Designing a minibinder for an FMN dependent NADH:quinone oxidoreductase

The target is an FMN dependent NADH:quinone oxidoreductase from Actinomycetes.

Target sequence: MPTLLHIDCSIRQDGSVTREITAIFAEEWRRAHPGGTYVYRDLGSSPIPHVDEAAVVAGLLAPQALTGEQRAARAVSEPLIDELRQAGTILLGVPMYNYSIPSALKAWFDRVTVKEHMIEDPAGEGLLTGKRTIVVSAQGGSYAPGTPHEHHDFHRPYLQALLEQIGLGRDVTFVHAEMTLAHSVPALAPFRPIADASREEAVKAVRALATGAPA

Starting binder sequence: MSEKITLEELKKRIRDELKLDGDEIVEKAIELAKKKGKEISDEIEGDDLKYFQILIFGFIIIKYYPQYIP

The predicted pose of the binder on its target:
């Protein structure tokens, strides 16, 4: 049975470009896979506790050696790990915050980056190898080559490194929408046609990816 | 794209539509394009115009709306 794990992490509920585009992917995927399993996790509205000392210790000890606090910390992480392991497709809606990923998504990564998932050789195989990952990003400006902020995009390379570390890096597709400030700042309204074209291309890409078309 | 525009027309549109210093903005965008080895003619269209508009957008944000930079 195909399984989609859909994770959003925008702190905005309304007006979030990443939420809008991931919803389109999810709708198309569910239409294309009517017997499939759909798991949704909203880190923006239901954030995961950051790892603490109890969580670290729980990862080092056998289950029967854990204190109550350490067992509680493991219980936070176990459902997240199980969802990830069951998924054939992982969909991440990831806006750019402060040049990088939202802290809520980092907290999720900290919980699922367990030893059993890690690989030494990015070209090697691991427990999560073979899963397909779609990253939908949105950004207020443009970080394309030649633009003023081209060198400040730490979002994509950091995500790539995190995904590679746990064996997901060989099948990752990035879809992005840029210049979203054209709709948020009235003075920038003349740039809306360029921003709309970027969003339309992102929507087209996610519809194709959701139906199984290669990137 | 059938749209063509001169640099002077673009400066005027920025002044009239955005109420910003069109001379400064367009000149800065020309400077940025030159740093990337791209020459901007007095009349631009198509992909060159799109690229130039993206540069202008970025500079406007940096200068006038830095609170929106992540």
């Amino acid at each position: 049975m195909p399984t989609l794990l859909h994770i959003d992490c925008s702190i905005r509920q309304d007006g979030s470009v990443t939420r809008e585009i991931t919803a389109i992917f999810a709708e198309e995927w569910r239409r294309a896979h009517p017997g499939g399993t759909y798991v949704y996790r909203d880190l923006g509205s239901s954030p995961i506790p950051h790892v603490d000392e109890a969580a670290v210790v729980a990862g080092l000890l056998a289950p029967q050696a854990l204190t109550g606090e350490q067992r509680a910390a493991r219980a936070v992480s176990e459902p997240l790990i199980d969802e990830l392991r069951q998924a054939g497709t992982i969909l991440l809606g990831v806006p750019m915050y402060n040049y990088s990923i939202p802290s809520a998504l980092k907290a999720w990564f900290d919980r699922v980056t367990v030893k059993e998932h890690m690989i030494e050789d990015p070209a090697g195989e691991g427990l999560l190898t073979g899963k397909r990952t779609i990253v939908v990003s949105a950004q207020g400006g443009s970080y394309a080559p030649g633009t003023p902020h081209e060198h400040h995009d730490f979002h994509r390379p950091y995500l790539q490194a995190l995904l590679e570390q746990i064996g997901l890096g060989r099948d990752v597709t990035f879809v992005h929408a840029e210049m979203t400030l054209a709709h948020s700042v009235p003075a920038l309204a003349p740039f809306r046609p360029i921003a709309d074209a970027s969003r339309e291309e992102a929507v087209k890409a996610v519809r194709a990816l959701a139906t199984g078309a290669p990137a | 794209m059938s749209e063509k525009i001169t640099l002077e027309e673009l400066k005027k549109r920025i002044r009239d539509e955005l109420k910003l210093d069109g001379d400064e903005i367009v000149e800065k965008a020309i400077e940025l394009a030159k740093k990337k080895g791209k020459e901007i003619s007095d009349e631009i269209e198509g992909d060159d115009l799109k690229y130039f508009q993206i540069l202008i957008f970025g500079f406007i944000i940096i200068k006038y709306y830095p609170q929106y930079i992540p």

Nothing here is measured experimentally: all structures and binding effects are computational predictions.

What does Y51Q, in the binder's third helix, do to complex formation? The starting design has no reliable placement on the target, so Y51 has no known partner.

Prediction: Complex formation is essentially unaffected. The variant's placement is just as uncertain, and the starting design stays.

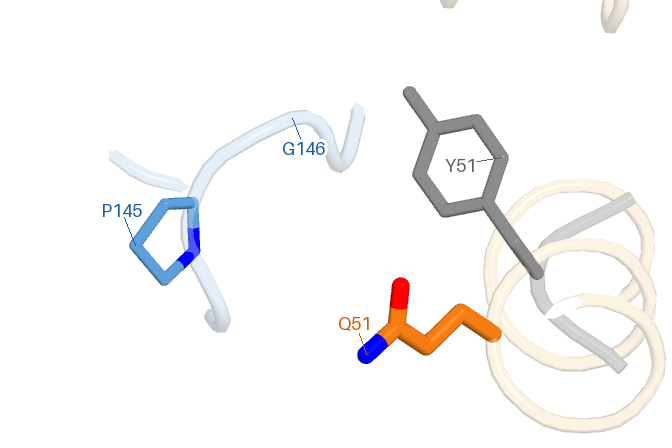
Y51Q near target P145 and G146, with the old side chain gray, the new one orange and target residues blue. Dashes in these pictures mark polar contacts in a single prediction; the text goes by what most predictions agree on, which may be fewer bonds.

Do L18W in the first helix and F57L and I60W in the third improve or spoil binding? None of the old residues has an assignable contact.

Prediction: They tend to spoil it. With the binder still unplaced, contacts cannot explain why.

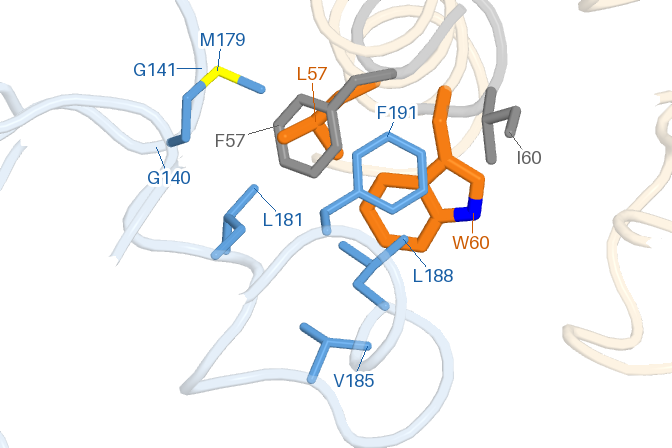
F57L and I60W near target M179, L181, L188 and F191.

Is binding increased, decreased or unchanged by Y65F, in the loop after the third helix? Y65 likewise has no defined partner.

Prediction: Increased. The binder now takes a definite position, with F65 against target V185 and A187. Removing the hydroxyl probably suits these nonpolar neighbors, which offer it no side-chain hydrogen bond. This becomes the best design so far.

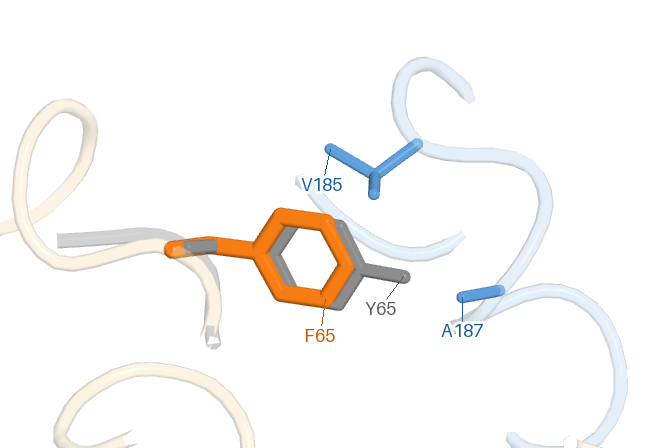
Y65F beside target V185 and A187.

How do L18K, Y51Q and I61A affect complex formation? L18 touches target P190, Y51 hydrogen-bonds to the backbone of target G146, and I61 rests against target L181 and L188.

Prediction: Complex formation is strongly disfavored, and the placement becomes unreliable. Adding a charge beside proline and shortening a side chain that meets leucines could both hurt, but their effects cannot be separated. The changes are dropped.

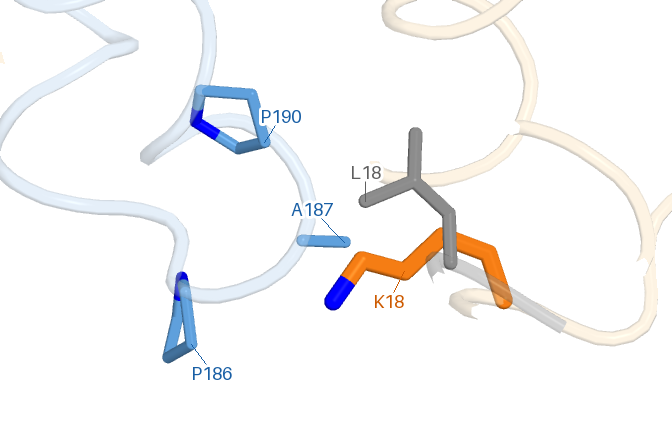
L18K near target P186, A187 and P190, with the variant laid onto the earlier design's pose.

Would F57Q, F65Y and I69K help or harm binding? F57 sits among target M179, L181, A182, L188 and F191, and F65 meets target V185 and A187. In the binder's tail, I69 touches target Y99 and H149 and makes a backbone hydrogen bond to target Y143.

Prediction: They harm it greatly, leaving no dependable pose. F65Y undoes the earlier gain, and glutamine is probably a poor match for the hydrophobic surroundings of F57. F65 and the others stay.

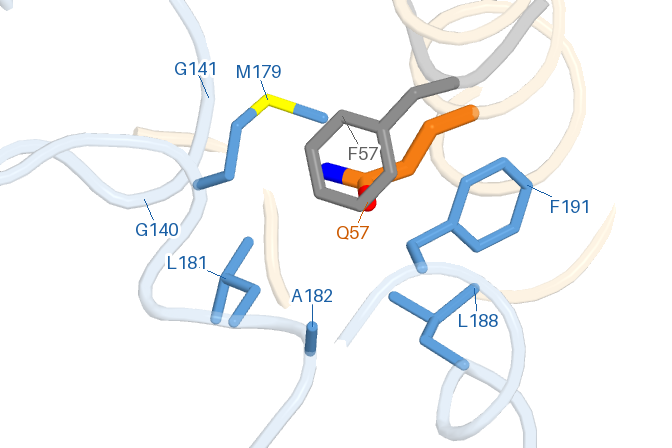
F57Q among target M179, L181, A182, L188 and F191.

How would you classify binding after L18R, K50E and I60F: increased, decreased or unchanged? L18 contacts target P190, while in the third helix K50 grazes target I194 and I60 meets target L188 and F191.

Prediction: Sharply decreased, with the placement again uncertain. A positive charge at 18 may be unwelcome, or phenylalanine may crowd position 60, though neither is tested alone. The variant is set aside.

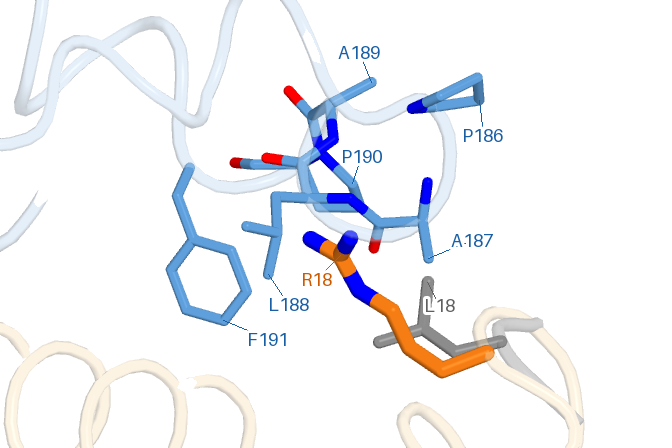
L18R near target A187, L188, P190 and F191, with the variant laid onto the earlier design's pose.

What follows for complex formation from L18M, K36N and I69T? L18 touches target P190. K36, in the second helix, touches target G146 and forms a salt bridge with target E150. I69 lies by target Y99, Y143 and H149.

Prediction: Complex formation is favored. The binder shifts, bringing M18 to target F191, while N36 hydrogen-bonds to the backbone of target G146 and T69 to those of target M96 and G140. Small polar side chains plausibly suit these exposed backbone groups, although the credit is shared. All three changes are kept.

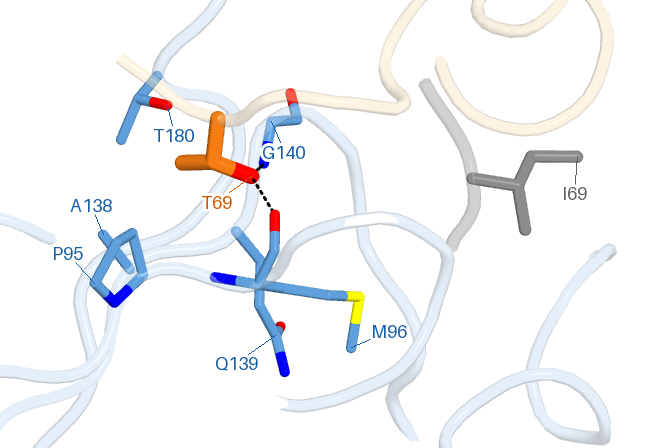
I69T near target M96, A138, Q139 and G140, with the old binder laid onto the new pose.

Does P70I, at the binder's very end, improve or spoil binding? P70 contacts target R12 and L181.

Prediction: It tends to improve it. The pose shifts again, and I70 nestles against target M96, G140 and L181, with backbone hydrogen bonds to target G140, G141 and Y143. Unlike proline, isoleucine has a backbone NH and more freedom to turn, which may help the tail settle. I70 is carried forward.

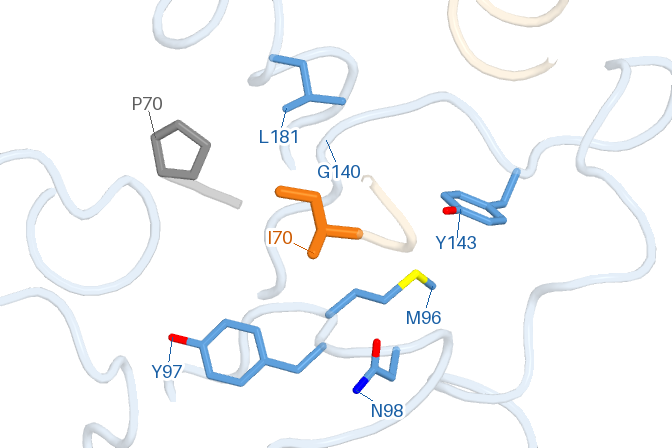
P70I near target M96, G140, Y143 and L181, with the old binder laid onto the new pose.

Does binding rise, fall or hold with N36Q, Q53M and I70W? N36 bonds to the backbone of target G146, Q53 in the third helix touches target F191 and I194, and I70 has the contacts just described.

Prediction: It falls steeply. Q36 touches target P148 without the hydrogen bond, M53 keeps only target F191, and W70 meets target Y97 without the backbone bonds. Binder L32 also leaves target T147 and P148. The loss may reflect this widespread loosening, and nothing is kept.

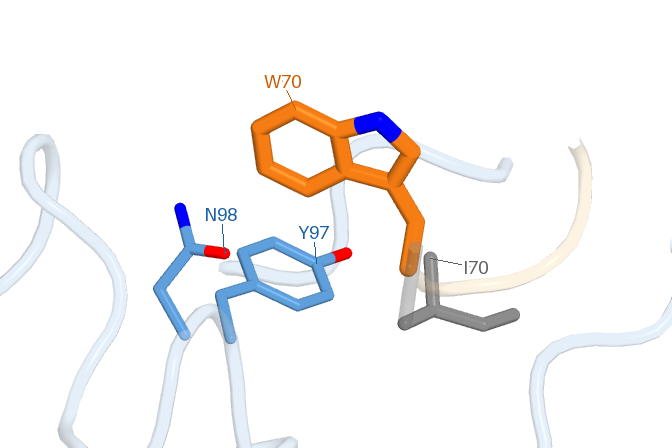
I70W near target Y97 and N98, with the old binder laid onto the new pose.

What do you expect of complex formation with M18W, F59N and I60L? M18 now covers target L188, P190 and F191. In the third helix, F59 touches target P148 and I60 touches target F191.

Prediction: Complex formation is heavily disfavored, and no trustworthy pose remains. Tryptophan may be too bulky at 18, and asparagine gives up a ring's contact with proline, but either explanation is tentative. The best design so far stands.

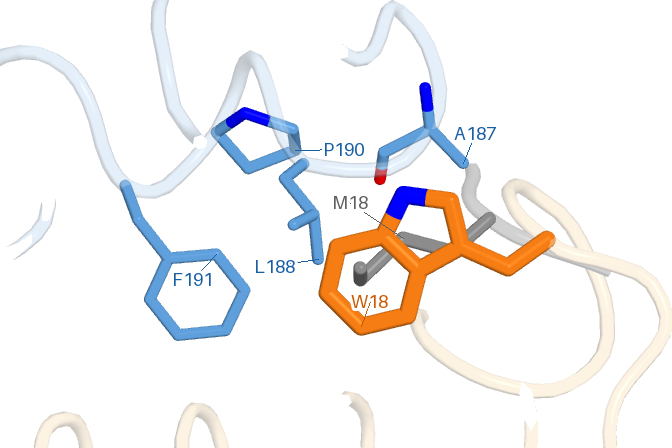
M18W near target A187, L188, P190 and F191.

Is L32N, in the second helix, likely to improve or spoil binding? L32 lies against target T147 and P148.

Prediction: It tends to spoil it. N32 gains a hydrogen bond to the backbone of target G146 but loses leucine's contacts, and binder Q53 leaves target F191. The new bond apparently does not repay the lost nonpolar packing, so L32 stays.

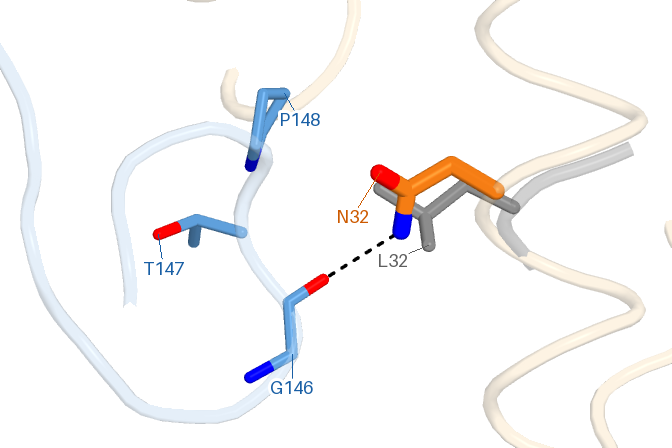
L32N beside target G146, T147 and P148.

Is binding increased, decreased or unchanged by K50P, Q53L and T69D? K50 touches target I194, Q53 touches target F191 and I194, and T69 now hydrogen-bonds with target N98 and Y99.

Prediction: Decreased. L53 keeps both partners, but P50 hardly reaches target I194, and D69 only skims the target's loops. Neighboring binder I70 loses its bonds to target G140 and G141. A loosened tail is a plausible cause, as is proline in a helix. The changes are discarded.

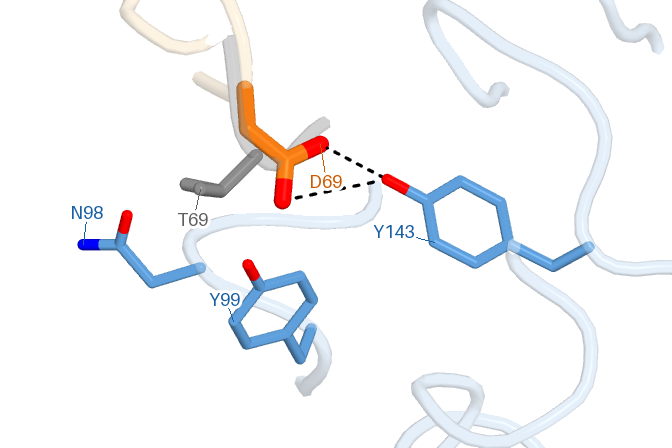
T69D near target N98, Y99 and Y143.

How does complex formation respond to E17R, L32Y and Q53T? E17, in the first helix, has no lasting target contact. L32 meets target T147 and P148, and Q53 meets target F191 and I194.

Prediction: Complex formation is strongly disfavored. R17 stays out of contact, T53 keeps its partners, and Y32 adds target G146 and a bond to the backbone of target T147. Binder N36 loses its hydrogen bond and F57 leaves target L181, but the contacts do not clearly explain so large a drop. The variant is not retained.

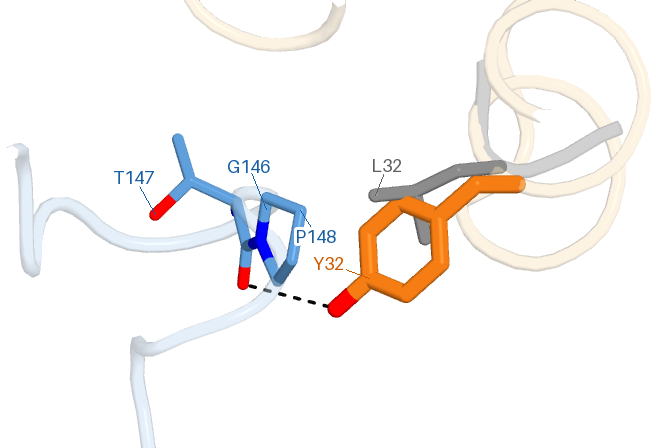
L32Y beside target G146, T147 and P148.

Would G22A, Q53L and L55V strengthen or weaken binding? G22, in the second helix, makes no persistent target contact. Q53 touches target F191 and I194, and L55 in the third helix touches target T147.

Prediction: They tend to strengthen it. L53 offers the same partners a nonpolar side chain, V55 meets target P148, and binder Y51 replaces N36 in bonding to target G146. A22 remains out of contact but may steady its helix. Q53L also appeared in a weaker variant, so it cannot simply take the credit. All three go forward.

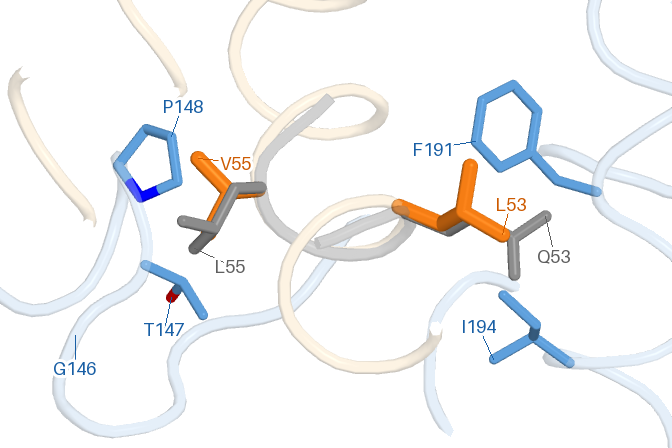
L55V and Q53L near target T147, P148, F191 and I194.

Where do G58H, I61R and T69M leave binding: higher, lower or level? G58, in the third helix, brushes target P148 and H149. I61 contacts target H149 and L181, and T69 hydrogen-bonds with target N98.

Prediction: Much lower. H58 presses against target P148 and H149, R61 keeps only target L181, and M69 trades hydrogen bonds for contact with target I11 and Y97. Crowding, a partly buried charge and the lost bonds may all contribute. None is adopted.

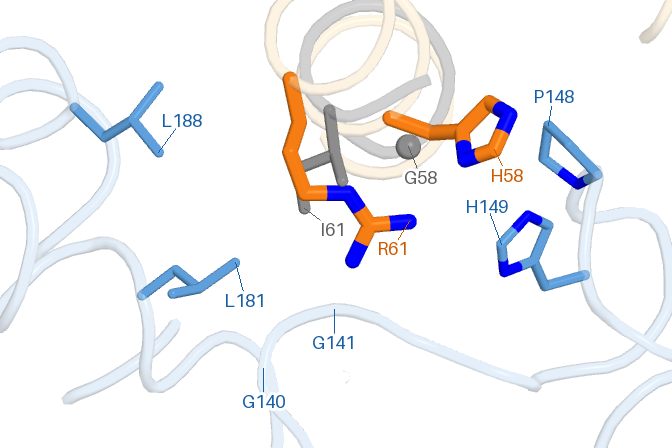
I61R and G58H near target P148, H149, L181 and L188.

What is the effect of K19G on complex formation? K19, in the loop after the first helix, has no stable target contact.

Prediction: Complex formation is disfavored. G19 makes no contact either, and the binder's tail actually gains backbone bonds to target Y99, G140 and G141. The contacts do not explain the loss, though glycine may make the loop too flexible. K19 stays.

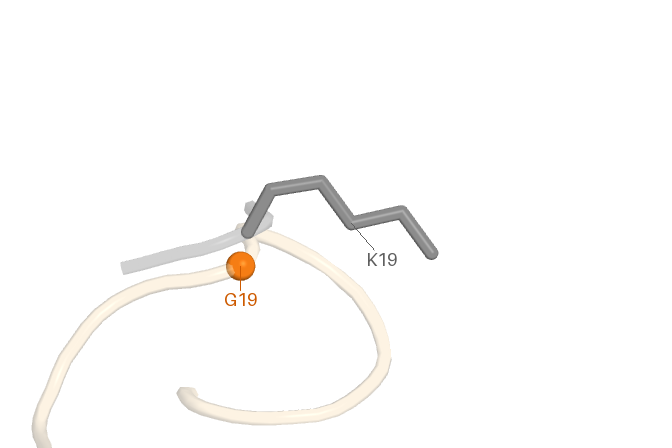
K19G, with no target residue close enough to be drawn.

Does I70W on its own improve or spoil binding? I70 now rests against target I11 and Y97.

Prediction: It seems to do neither. W70 keeps target Y97 and makes backbone bonds to target G140, G141 and Y143, while binder F65 loses target A187. Tryptophan appears tolerated here, hinting that its companions caused the earlier drop, although the surrounding design differed. I70 is retained.

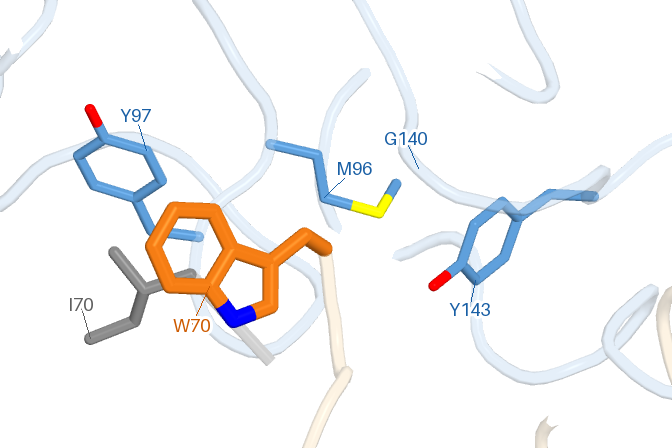
I70W near target M96, Y97, G140 and Y143, with the old binder laid onto the new pose.

The best design overall carries L18M, G22A, K36N, Q53L, L55V, Y65F, I69T and P70I. It is predicted to bind far better than the start, with a confidently modelled interface.

Final binder sequence: MSEKITLEELKKRIRDEMKLDADEIVEKAIELAKKNGKEISDEIEGDDLKYFLIVIFGFIIIKYFPQYTI

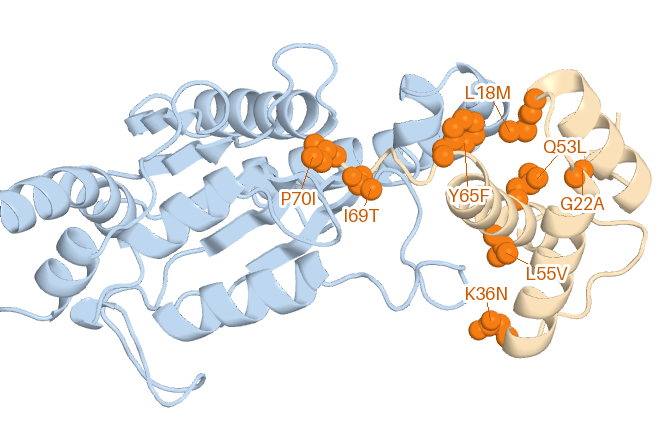
The final complex, with the target pale blue, the binder pale orange and side chains that differ from the start as orange spheres.

What, then, does this target want? The predictions favor nonpolar side chains over the target's surface from M179 to I194. Binder F57 lies at the center, supported by M18, L53, I54, I60, I61 and Y68, and position 65 prefers phenylalanine to tyrosine. Along the target's loop from G146 to H149, they favor hydrophobic contact from binder L32, V55, F59 and I62, with N36 alongside and Y51 bonding to the backbone. In the tail, they favor the small, polar T69 bonding to target N98, followed by isoleucine or tryptophan rather than proline.

The predictions argue against asparagine at binder position 32 and glycine at 19. Less certainly, because these changes come in groups, they discourage charge at 18, 61 or 69, polar residues at 57 or 59, and extra bulk at 18, 32, 58 or 60. Additional hydrogen bonds do not by themselves improve predicted binding.